# Mutations in a minibinder against the RNA polymerase omega subunit

The target was the omega subunit of bacterial DNA-directed RNA polymerase.

Target sequence: MARITIEDCLENLHNRFELVHLAIERVKQLRKGAQPLVKCKNKEIVQALREIAQDKVKFENLEELAREAEEQRIFQALQIDTNQAEG

Starting binder: SEAERSALLDRFIDRTSSILGVPVSDSDRQLFKSIATAEDFSISVKLFTVQQMQDAGRKESIEDINDRLDRIEAKVGGSSEEGFVNATLDYIAQ

The predicted pose of the binder on its target:
């Protein structure tokens, strides 16, 4: 079954407001262009919850995920802007 | 203002708890209020609602609740925090 529940998300967390906090931070990353870790057609709130339920997003790796997304965004921007602006 | 937002969030939490029968501790209330800043207000309200409705045993899927909240937000307009909360509470009460 592809449906997720809040209980699925809470299996790896200590309380429900840790979940709210984690999901908000992940949504903010996804809005900035972070690479989705789960393939789905849902909007970013549901996308973030699916990632948490599959244990792919957690507080232990949230900062690392943010750094990787920022590096990817900067690398892509430098390649696009530099090549086109200097060309 | 931040003071108005804090009072609005207190009312939102209280009303939701009353409607759904799912209590929120003082410590959880303060944590949620610290999360639900002006930048994150809409996301925070949506996630709180999804979580509390599922905790209450409502049958709507997370996807259905989120879709409804997105439509409510679009109808109210993004600059009306109180309007969004009021419309969300009306939805929860149904």
């Amino acid at each position: 079954m592809a449906r997720i529940t809040i209980e699925d998300c809470l299996e790896n967390l200590h309380n429900r407001f840790e979940l709210v906090h984690l999901a908000i931070e992940r949504v903010k990353q996804l809005r900035k262009g972070a690479q989705p870790l789960v393939k789905c057609k849902n909007k970013e709130i549901v996308q973030a919850l699916r990632e948490i339920a599959q244990d792919k997003v957690k507080f232990e790796n949230l900062e690392e995920l943010a750094r990787e997304a920022e590096e990817q965004r900067i690398f892509q921007a430098l390649q696009i802007d530099t090549n086109q602006a200097e060309g | 203002s931040e003071a108005e937002r804090s009072a609005l969030l207190d009312r939102f939490i209280d009303r939701t708890s009353s409607i759904l029968g799912v209590p929120v501790s003082d410590s959880d209330r303060q944590l949620f209020k610290s999360i639900a800043t002006a930048e994150d207000f809409s996301i925070s309200v949506k996630l709180f609602t999804v979580q509390q409705m599922q905790d209450a045993g409502r049958k709507e899927s997370i996807e259905d609740i989120n879709d409804r909240l997105d439509r409510i937000e679009a109808k109210v307009g993004g600059s009306s925090e109180e309007g969004f909360v009021n419309a969300t509470l009306d939805y929860i009460a149904q």

All structures and effects described here came from computational predictions of the binding interface, not from measurements.

(1) The first candidate carried D40Q, I43E and L47I. In its parent, the starting binder, loop residue Asp40 formed a salt bridge with target Lys28. On helix 3, Ile43 touched target Ile24 and Arg31, and Leu47 lay among target Val20, Ala23, Ile24, Ile45 and Leu49. In this model, the mutations appeared to leave binding no better or worse, and the parent stayed. Gln40 lost the salt bridge, Glu43 made one with target Arg31, and Ile47 no longer reached Leu49, so gains and losses may have cancelled.

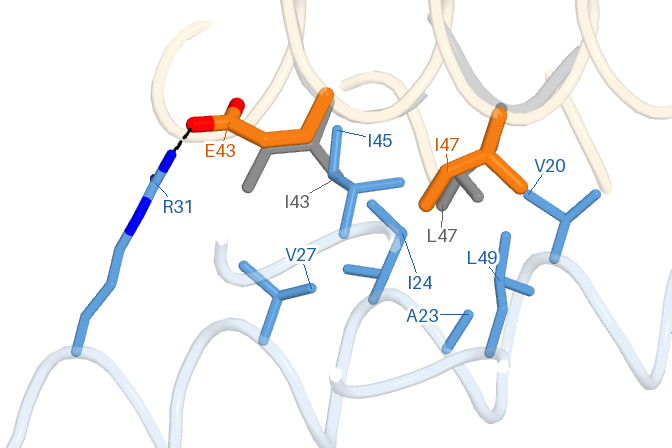
L47I and I43E near target Val20, Ile24, Arg31 and Ile45, with old side chains in gray, new ones in orange and target residues in blue. Throughout, dashed lines are the polar contacts of just the one model drawn; the discussion ignores those that don't recur across predictions.

(2) Along binder helix 3, Val50 grazed target Ile6, Gln51 lay against Ile6 and Arg16, and Gln54 hydrogen-bonded to the Ile6 backbone. V50R, Q51F and Q54Y were tried together; predicted binding dropped, and they were set aside. The arginine reached target Leu49, the phenylalanine met Leu19 and Val20, and the tyrosine hydrogen-bonded to Glu7. Other binder residues lost contact with target Ile45 and Leu49, suggesting that the added bulk disturbed existing packing.

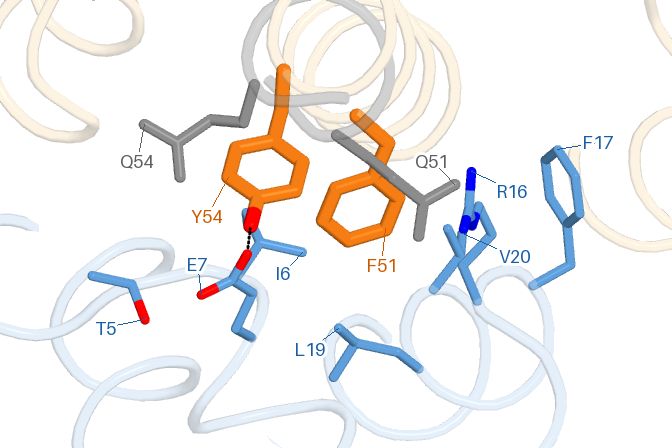
Q51F and Q54Y beside target Ile6, Glu7, Arg16, Leu19 and Val20.

(3) E39Q changed a binder loop residue at the fringe of target Lys28, and Q54L replaced the glutamine bonded to target Ile6. The model suggested that affinity was far lower than before, so the parent remained. The candidate could not be placed reliably on the target. A leucine side chain cannot hydrogen-bond, but there were no dependable contacts to explain the loss.

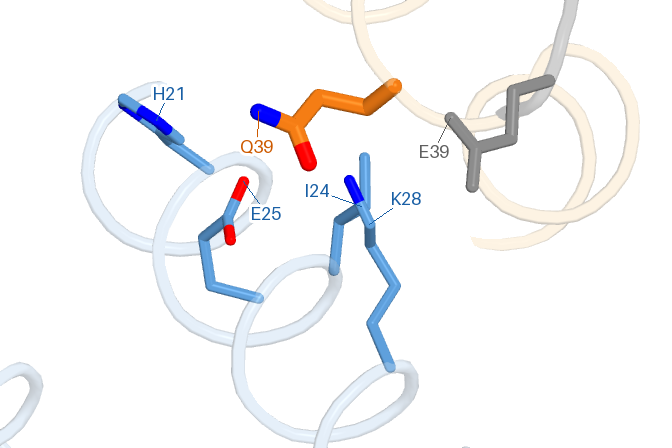
E39Q, laid onto the parent's pose, near target His21, Ile24, Glu25 and Lys28.

(4) L47W enlarged the binder leucine in the hydrophobic patch around target Val20 and Ile45, while Q54K put a charge beside target Ile6. With both present, the binder's hold was predicted to loosen greatly, and neither was kept. Again no trustworthy arrangement emerged. Tryptophan may have been too large for the patch, though the lysine could also have been responsible.

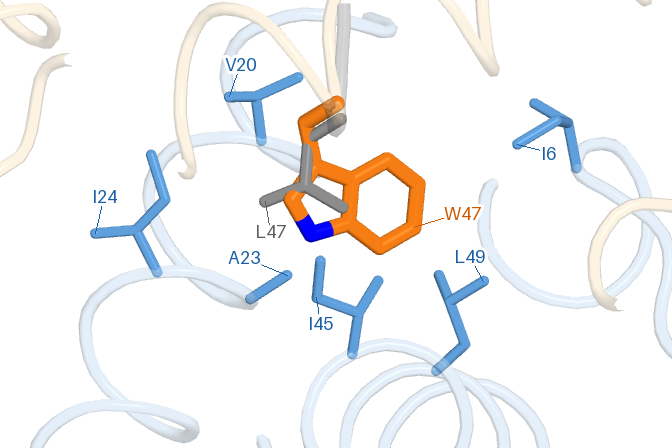
L47W with target Val20, Ala23, Ile24, Ile45 and Leu49.

(5) Q52M altered a helix 3 glutamine that only brushed target Arg16. This candidate was a comparable predicted hit to the parent and did not replace it. Methionine remained just as peripheral, which probably explained the indifference, although the backbone of binder Pro23 gained a hydrogen bond to that arginine.

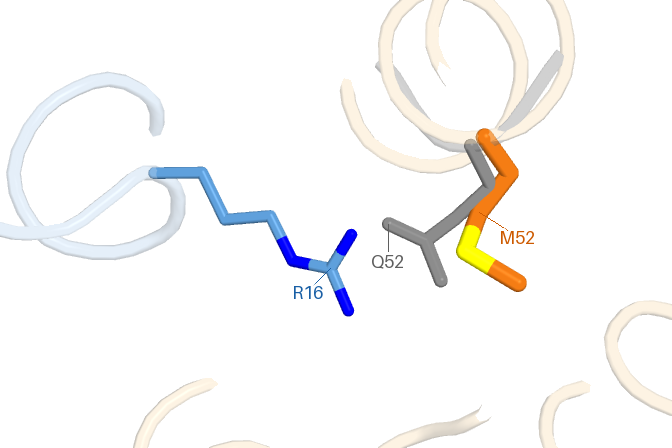
Q52M beside target Arg16.

(6) I62L moved the branch point of a helix 4 side chain that rested on target Ile4, Thr5, Ile6 and Leu49. In the model, the binder appeared to bind about as well as before, so Ile62 stayed. Leucine traded target Ile6 for Val46 and kept the other partners. This surface seemed to accept either hydrophobic shape.

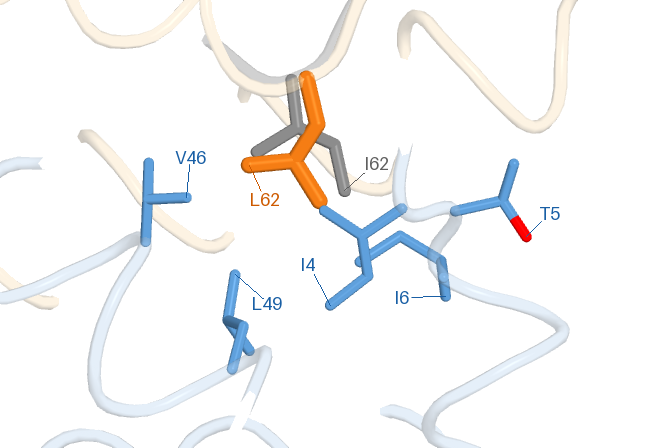
I62L among target Ile4, Thr5, Ile6, Val46 and Leu49.

(7) On binder helix 2, Leu31 leaned against target Phe17. L31Y was tried; binding rose, according to the model, and this candidate became the parent. Tyrosine kept Phe17, extended to target Glu18 and His21, and hydrogen-bonded to the histidine, while binder Ile35 gained contact with target Val20. A broad ring tipped with a hydroxyl probably suited a surface where aromatic and polar groups sat together.

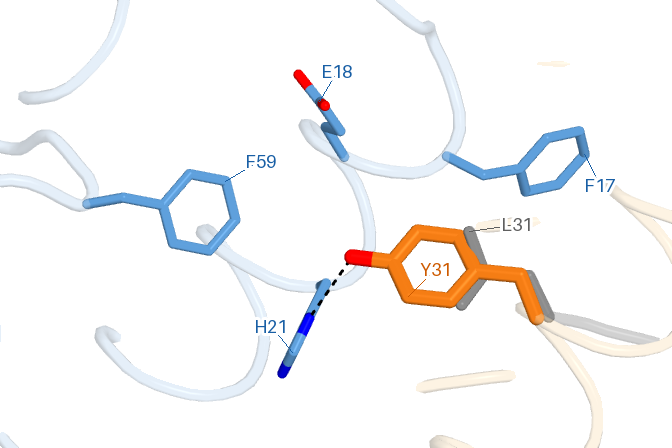
L31Y with target Phe17, Glu18, His21 and Phe59.

(8) The next candidate combined E39R, I43V and F48E. Binder Glu39 had skimmed target Lys28, Ile43 had touched target Ile24, Val27 and Arg31, and Phe48 had rested on target Phe17. The model put affinity lower than before, and the parent stood. Arg39 paired with target Glu25 but approached the like charge of Lys28. Val43 exchanged target Val27 and Arg31 for Ile45, and Glu48 paired with target Arg16. Helix 2 also lost packing against target Val20 and His21, so the new salt bridges apparently could not repay a poorer nonpolar fit.

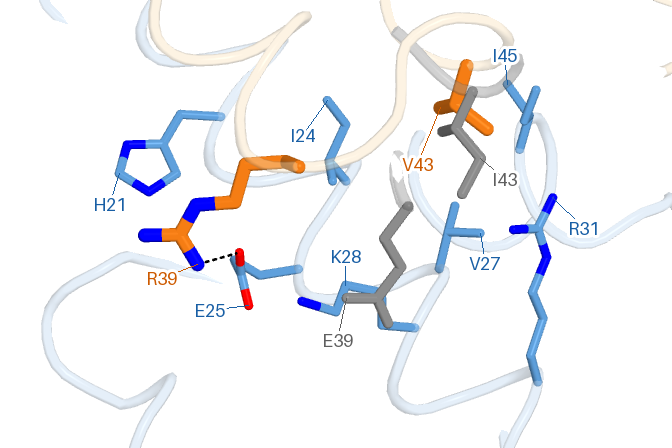
I43V and E39R near target Ile24, Glu25, Val27, Lys28 and Arg31.

(9) Q30E added a negative charge at a helix 2 position with no lasting target contact. With it present, the binder's hold was expected to stay the same, and it was not adopted. Glutamate found no partner either, presumably lying too far from the target to matter.

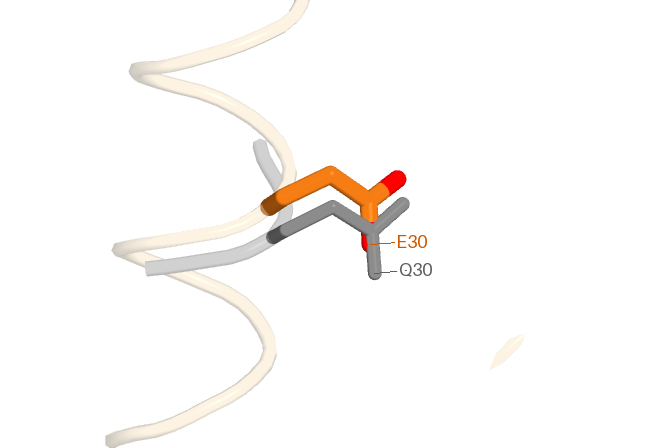
Q30E, with no target residue near enough to be drawn.

(10) S44A and V50I changed two helix 3 residues that lightly touched target Ile24 and Ile6, respectively. The candidate was a stronger predicted hit than the parent, and both mutations were carried forward. Ala44 remained marginal, and Ile50 now grazed target Ile45 as well as Ile6. More nonpolar side chains may have suited these isoleucines, but the contacts hardly explained the gain, and neither mutation was tested alone.

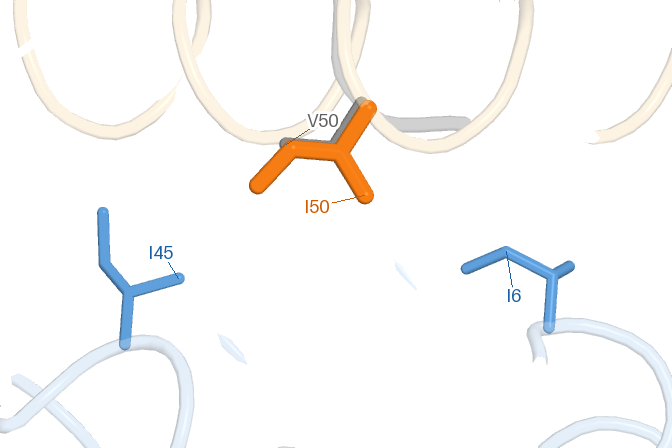
V50I near target Ile6 and Ile45.

(11) Q51L, N66A and K75A came together. Binder Gln51 had touched target Ile6 and Arg16; on helix 4, Asn66 had met target Ile45 and Val46, and Lys75 had no regular partner. In this model, the mutations appeared to improve binding, and all three entered the parent. Leu51 kept both neighbours and made a backbone hydrogen bond with target Arg16, whereas Ala66 only skimmed Val46 and Ala75 stayed clear. Leucine may have matched the nonpolar parts of its neighbours better, though this candidate could not separate the three effects. The gain came despite several lost contacts, including the hydrogen bond from binder Gln54 to target Ile6.

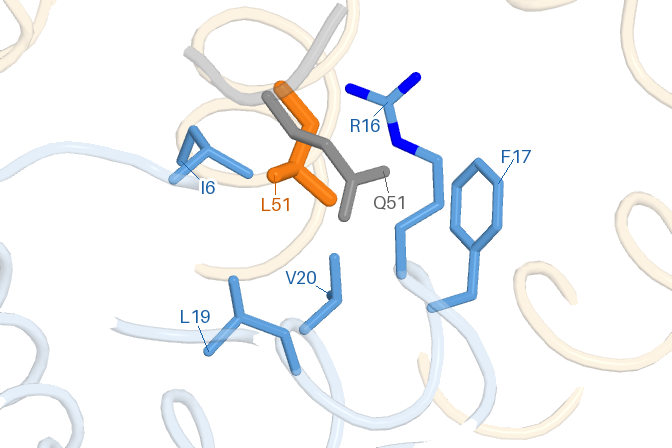
Q51L among target Ile6, Arg16, Phe17, Leu19 and Val20.

(12) I35L, A44I and A66G spanned three binder helices. Ile35 had lain against target Val20, His21 and Ile24, while Ala44 and Ala66 had brushed target Ile24 and Val46, respectively. When the three were tried, computed binding fell sharply, and they were discarded. Leu35 retained only Ile24, Ile44 had no stable contact, and binder Tyr31 lost its hydrogen bond to target His21. New salt bridges formed elsewhere, yet altered side-chain shapes may have unseated helix 2, and glycine may have destabilized helix 4.

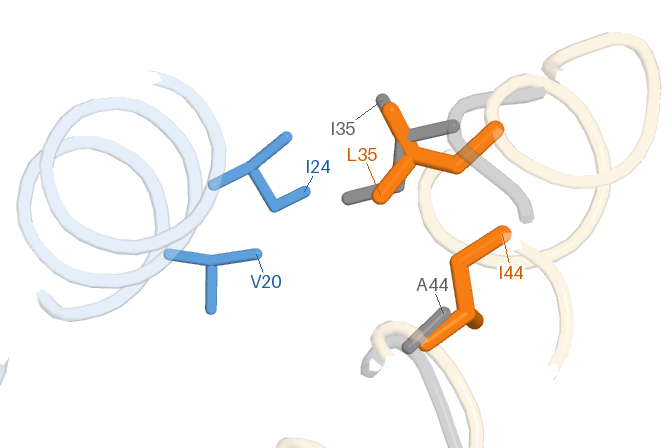
I35L and A44I near target Val20 and Ile24, with the parent laid onto the candidate's pose.

(13) D40Q returned alone, removing a binder loop charge that paired with target Lys28 but also sat near target Glu25. The model suggested that affinity stayed where it was, and Asp40 was retained. Glutamine kept the packing on target Ile24 and Lys28 and hydrogen-bonded to the lysine. That bond, with relief from charge repulsion, plausibly made up for the salt bridge.

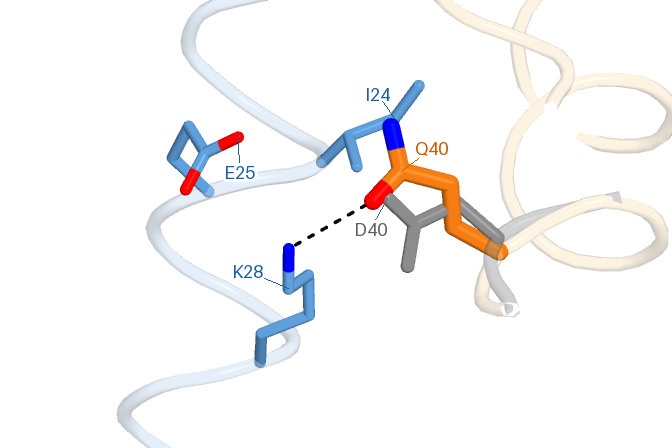
D40Q beside target Ile24, Glu25 and Lys28.

(14) S18E, Q52M and D55E followed. Binder Ser18, on helix 1, had no consistent target contact, Gln52 grazed target Arg16 and Phe17, and Asp55 formed a salt bridge with Arg16. With these mutations present, the predicted hold was about the same, and the parent stayed. Glu18 and Met52 of the binder engaged nothing steadily on the target, while Glu55 preserved the bridge, suggesting that either acid could serve there.

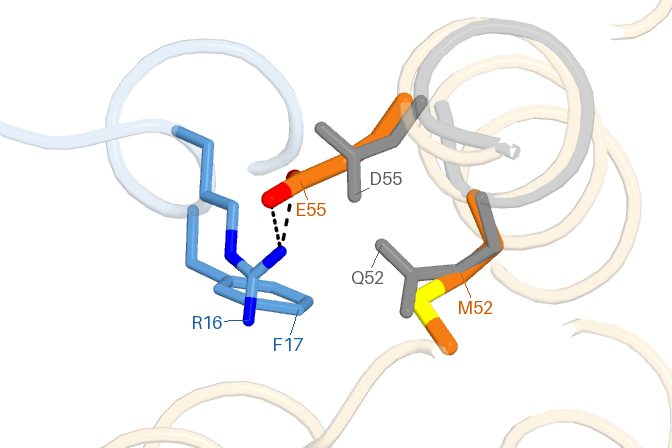
D55E and Q52M near target Arg16 and Phe17.

(15) I50K put a charge in place of the helix 3 isoleucine at the edge of target Ile6 and Ile45. This candidate was a weaker predicted hit than the parent and was dropped. Lysine lay against Ile45, but binder Ile62 lost contact with target Thr5. A charge in these hydrophobic surroundings was probably costly, consistent with the earlier candidate containing V50R.

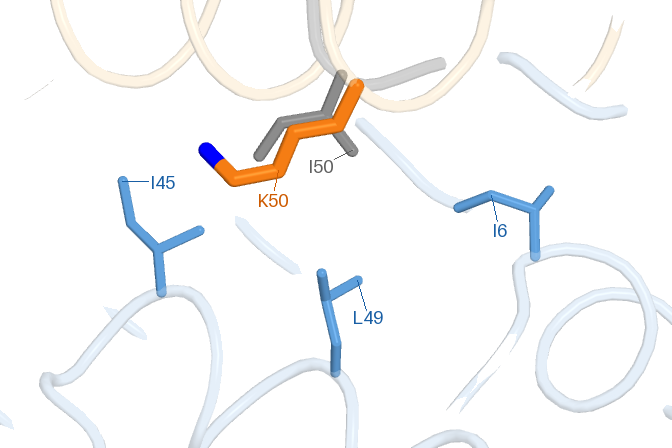
I50K with target Ile6, Ile45 and Leu49.

(16) E39D shortened the acidic binder loop residue that just reached target Lys28. In the model, it appeared to make binding neither better nor worse, and Glu39 remained. Aspartate had no persistent target contact, while binder Ser61 regained one with target Arg3. The glancing contact with the lysine had probably contributed little.

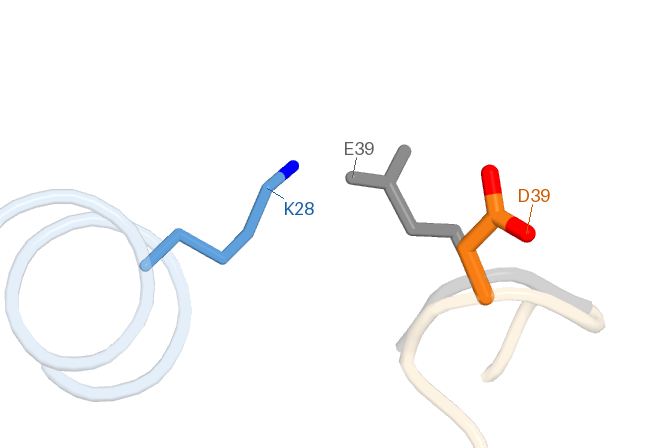
E39D near target Lys28.

(17) L51Q restored glutamine where binder Leu51 met target Ile6 and Arg16, and Q52M again changed its lightly engaged neighbour. The pair was tried; modelled binding declined, and the parent was kept. Gln51 touched target Arg16 and Val20 but lost Ile6 and the backbone hydrogen bond. Because Q52M alone had made little difference in an earlier parent, the loss of leucine was the likelier cause.

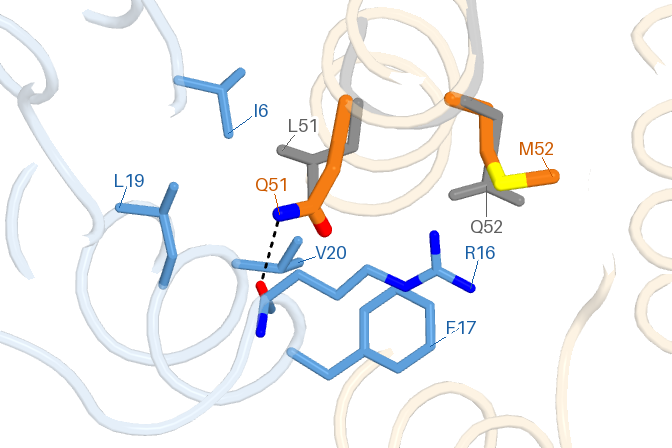
L51Q and Q52M among target Ile6, Arg16, Phe17 and Val20.

The best design overall was candidate 11, which carried L31Y, S44A, V50I, Q51L, N66A and K75A. It was predicted to bind far better than the starting binder, with a confidently modelled interface.

Final binder: SEAERSALLDRFIDRTSSILGVPVSDSDRQYFKSIATAEDFSIAVKLFTILQMQDAGRKESIEDIADRLDRIEAAVGGSSEEGFVNATLDYIAQ

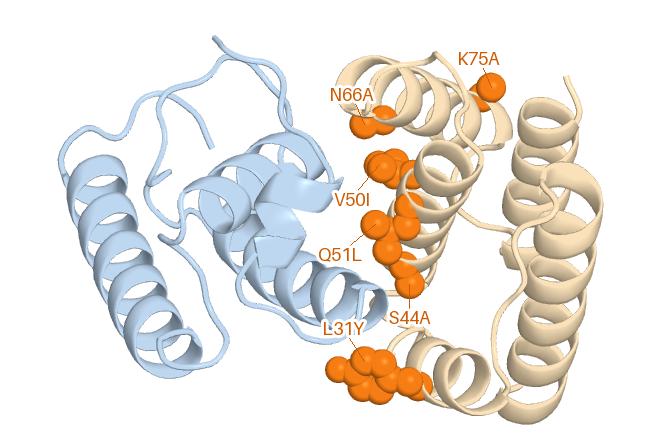
The whole final complex, with the target in pale blue, the binder in pale orange and side chains that differ from the start as orange spheres.

For this target, the predictions favored a closely fitted, largely hydrophobic binding face. Binder Leu47 occupied the patch formed by target Val20, Ala23, Ile24, Ile45 and Leu49, flanked by Ile35 and Ile43, while Phe32 and Phe48 covered target Phe17. The clearest single preference was for tyrosine at binder position 31, reaching target His21. Near target Ile6, the predictions favored medium-sized aliphatic side chains: isoleucine at binder position 50, leucine at 51 and either at 62. Around this face, binder Asp55 and Glu63 paired with target Arg16 and Arg50, and position 40 accepted aspartate or glutamine opposite target Lys28.

The predictions argued against a positive charge at binder position 50. With less certainty, because the mutations came in groups, they also disfavored tryptophan at 47, an acid at 48, reshaping positions 35 and 44 together, and replacing Gln54. Extra salt bridges did not rescue predicted binding in candidates whose helix 2 lost its fit against the target.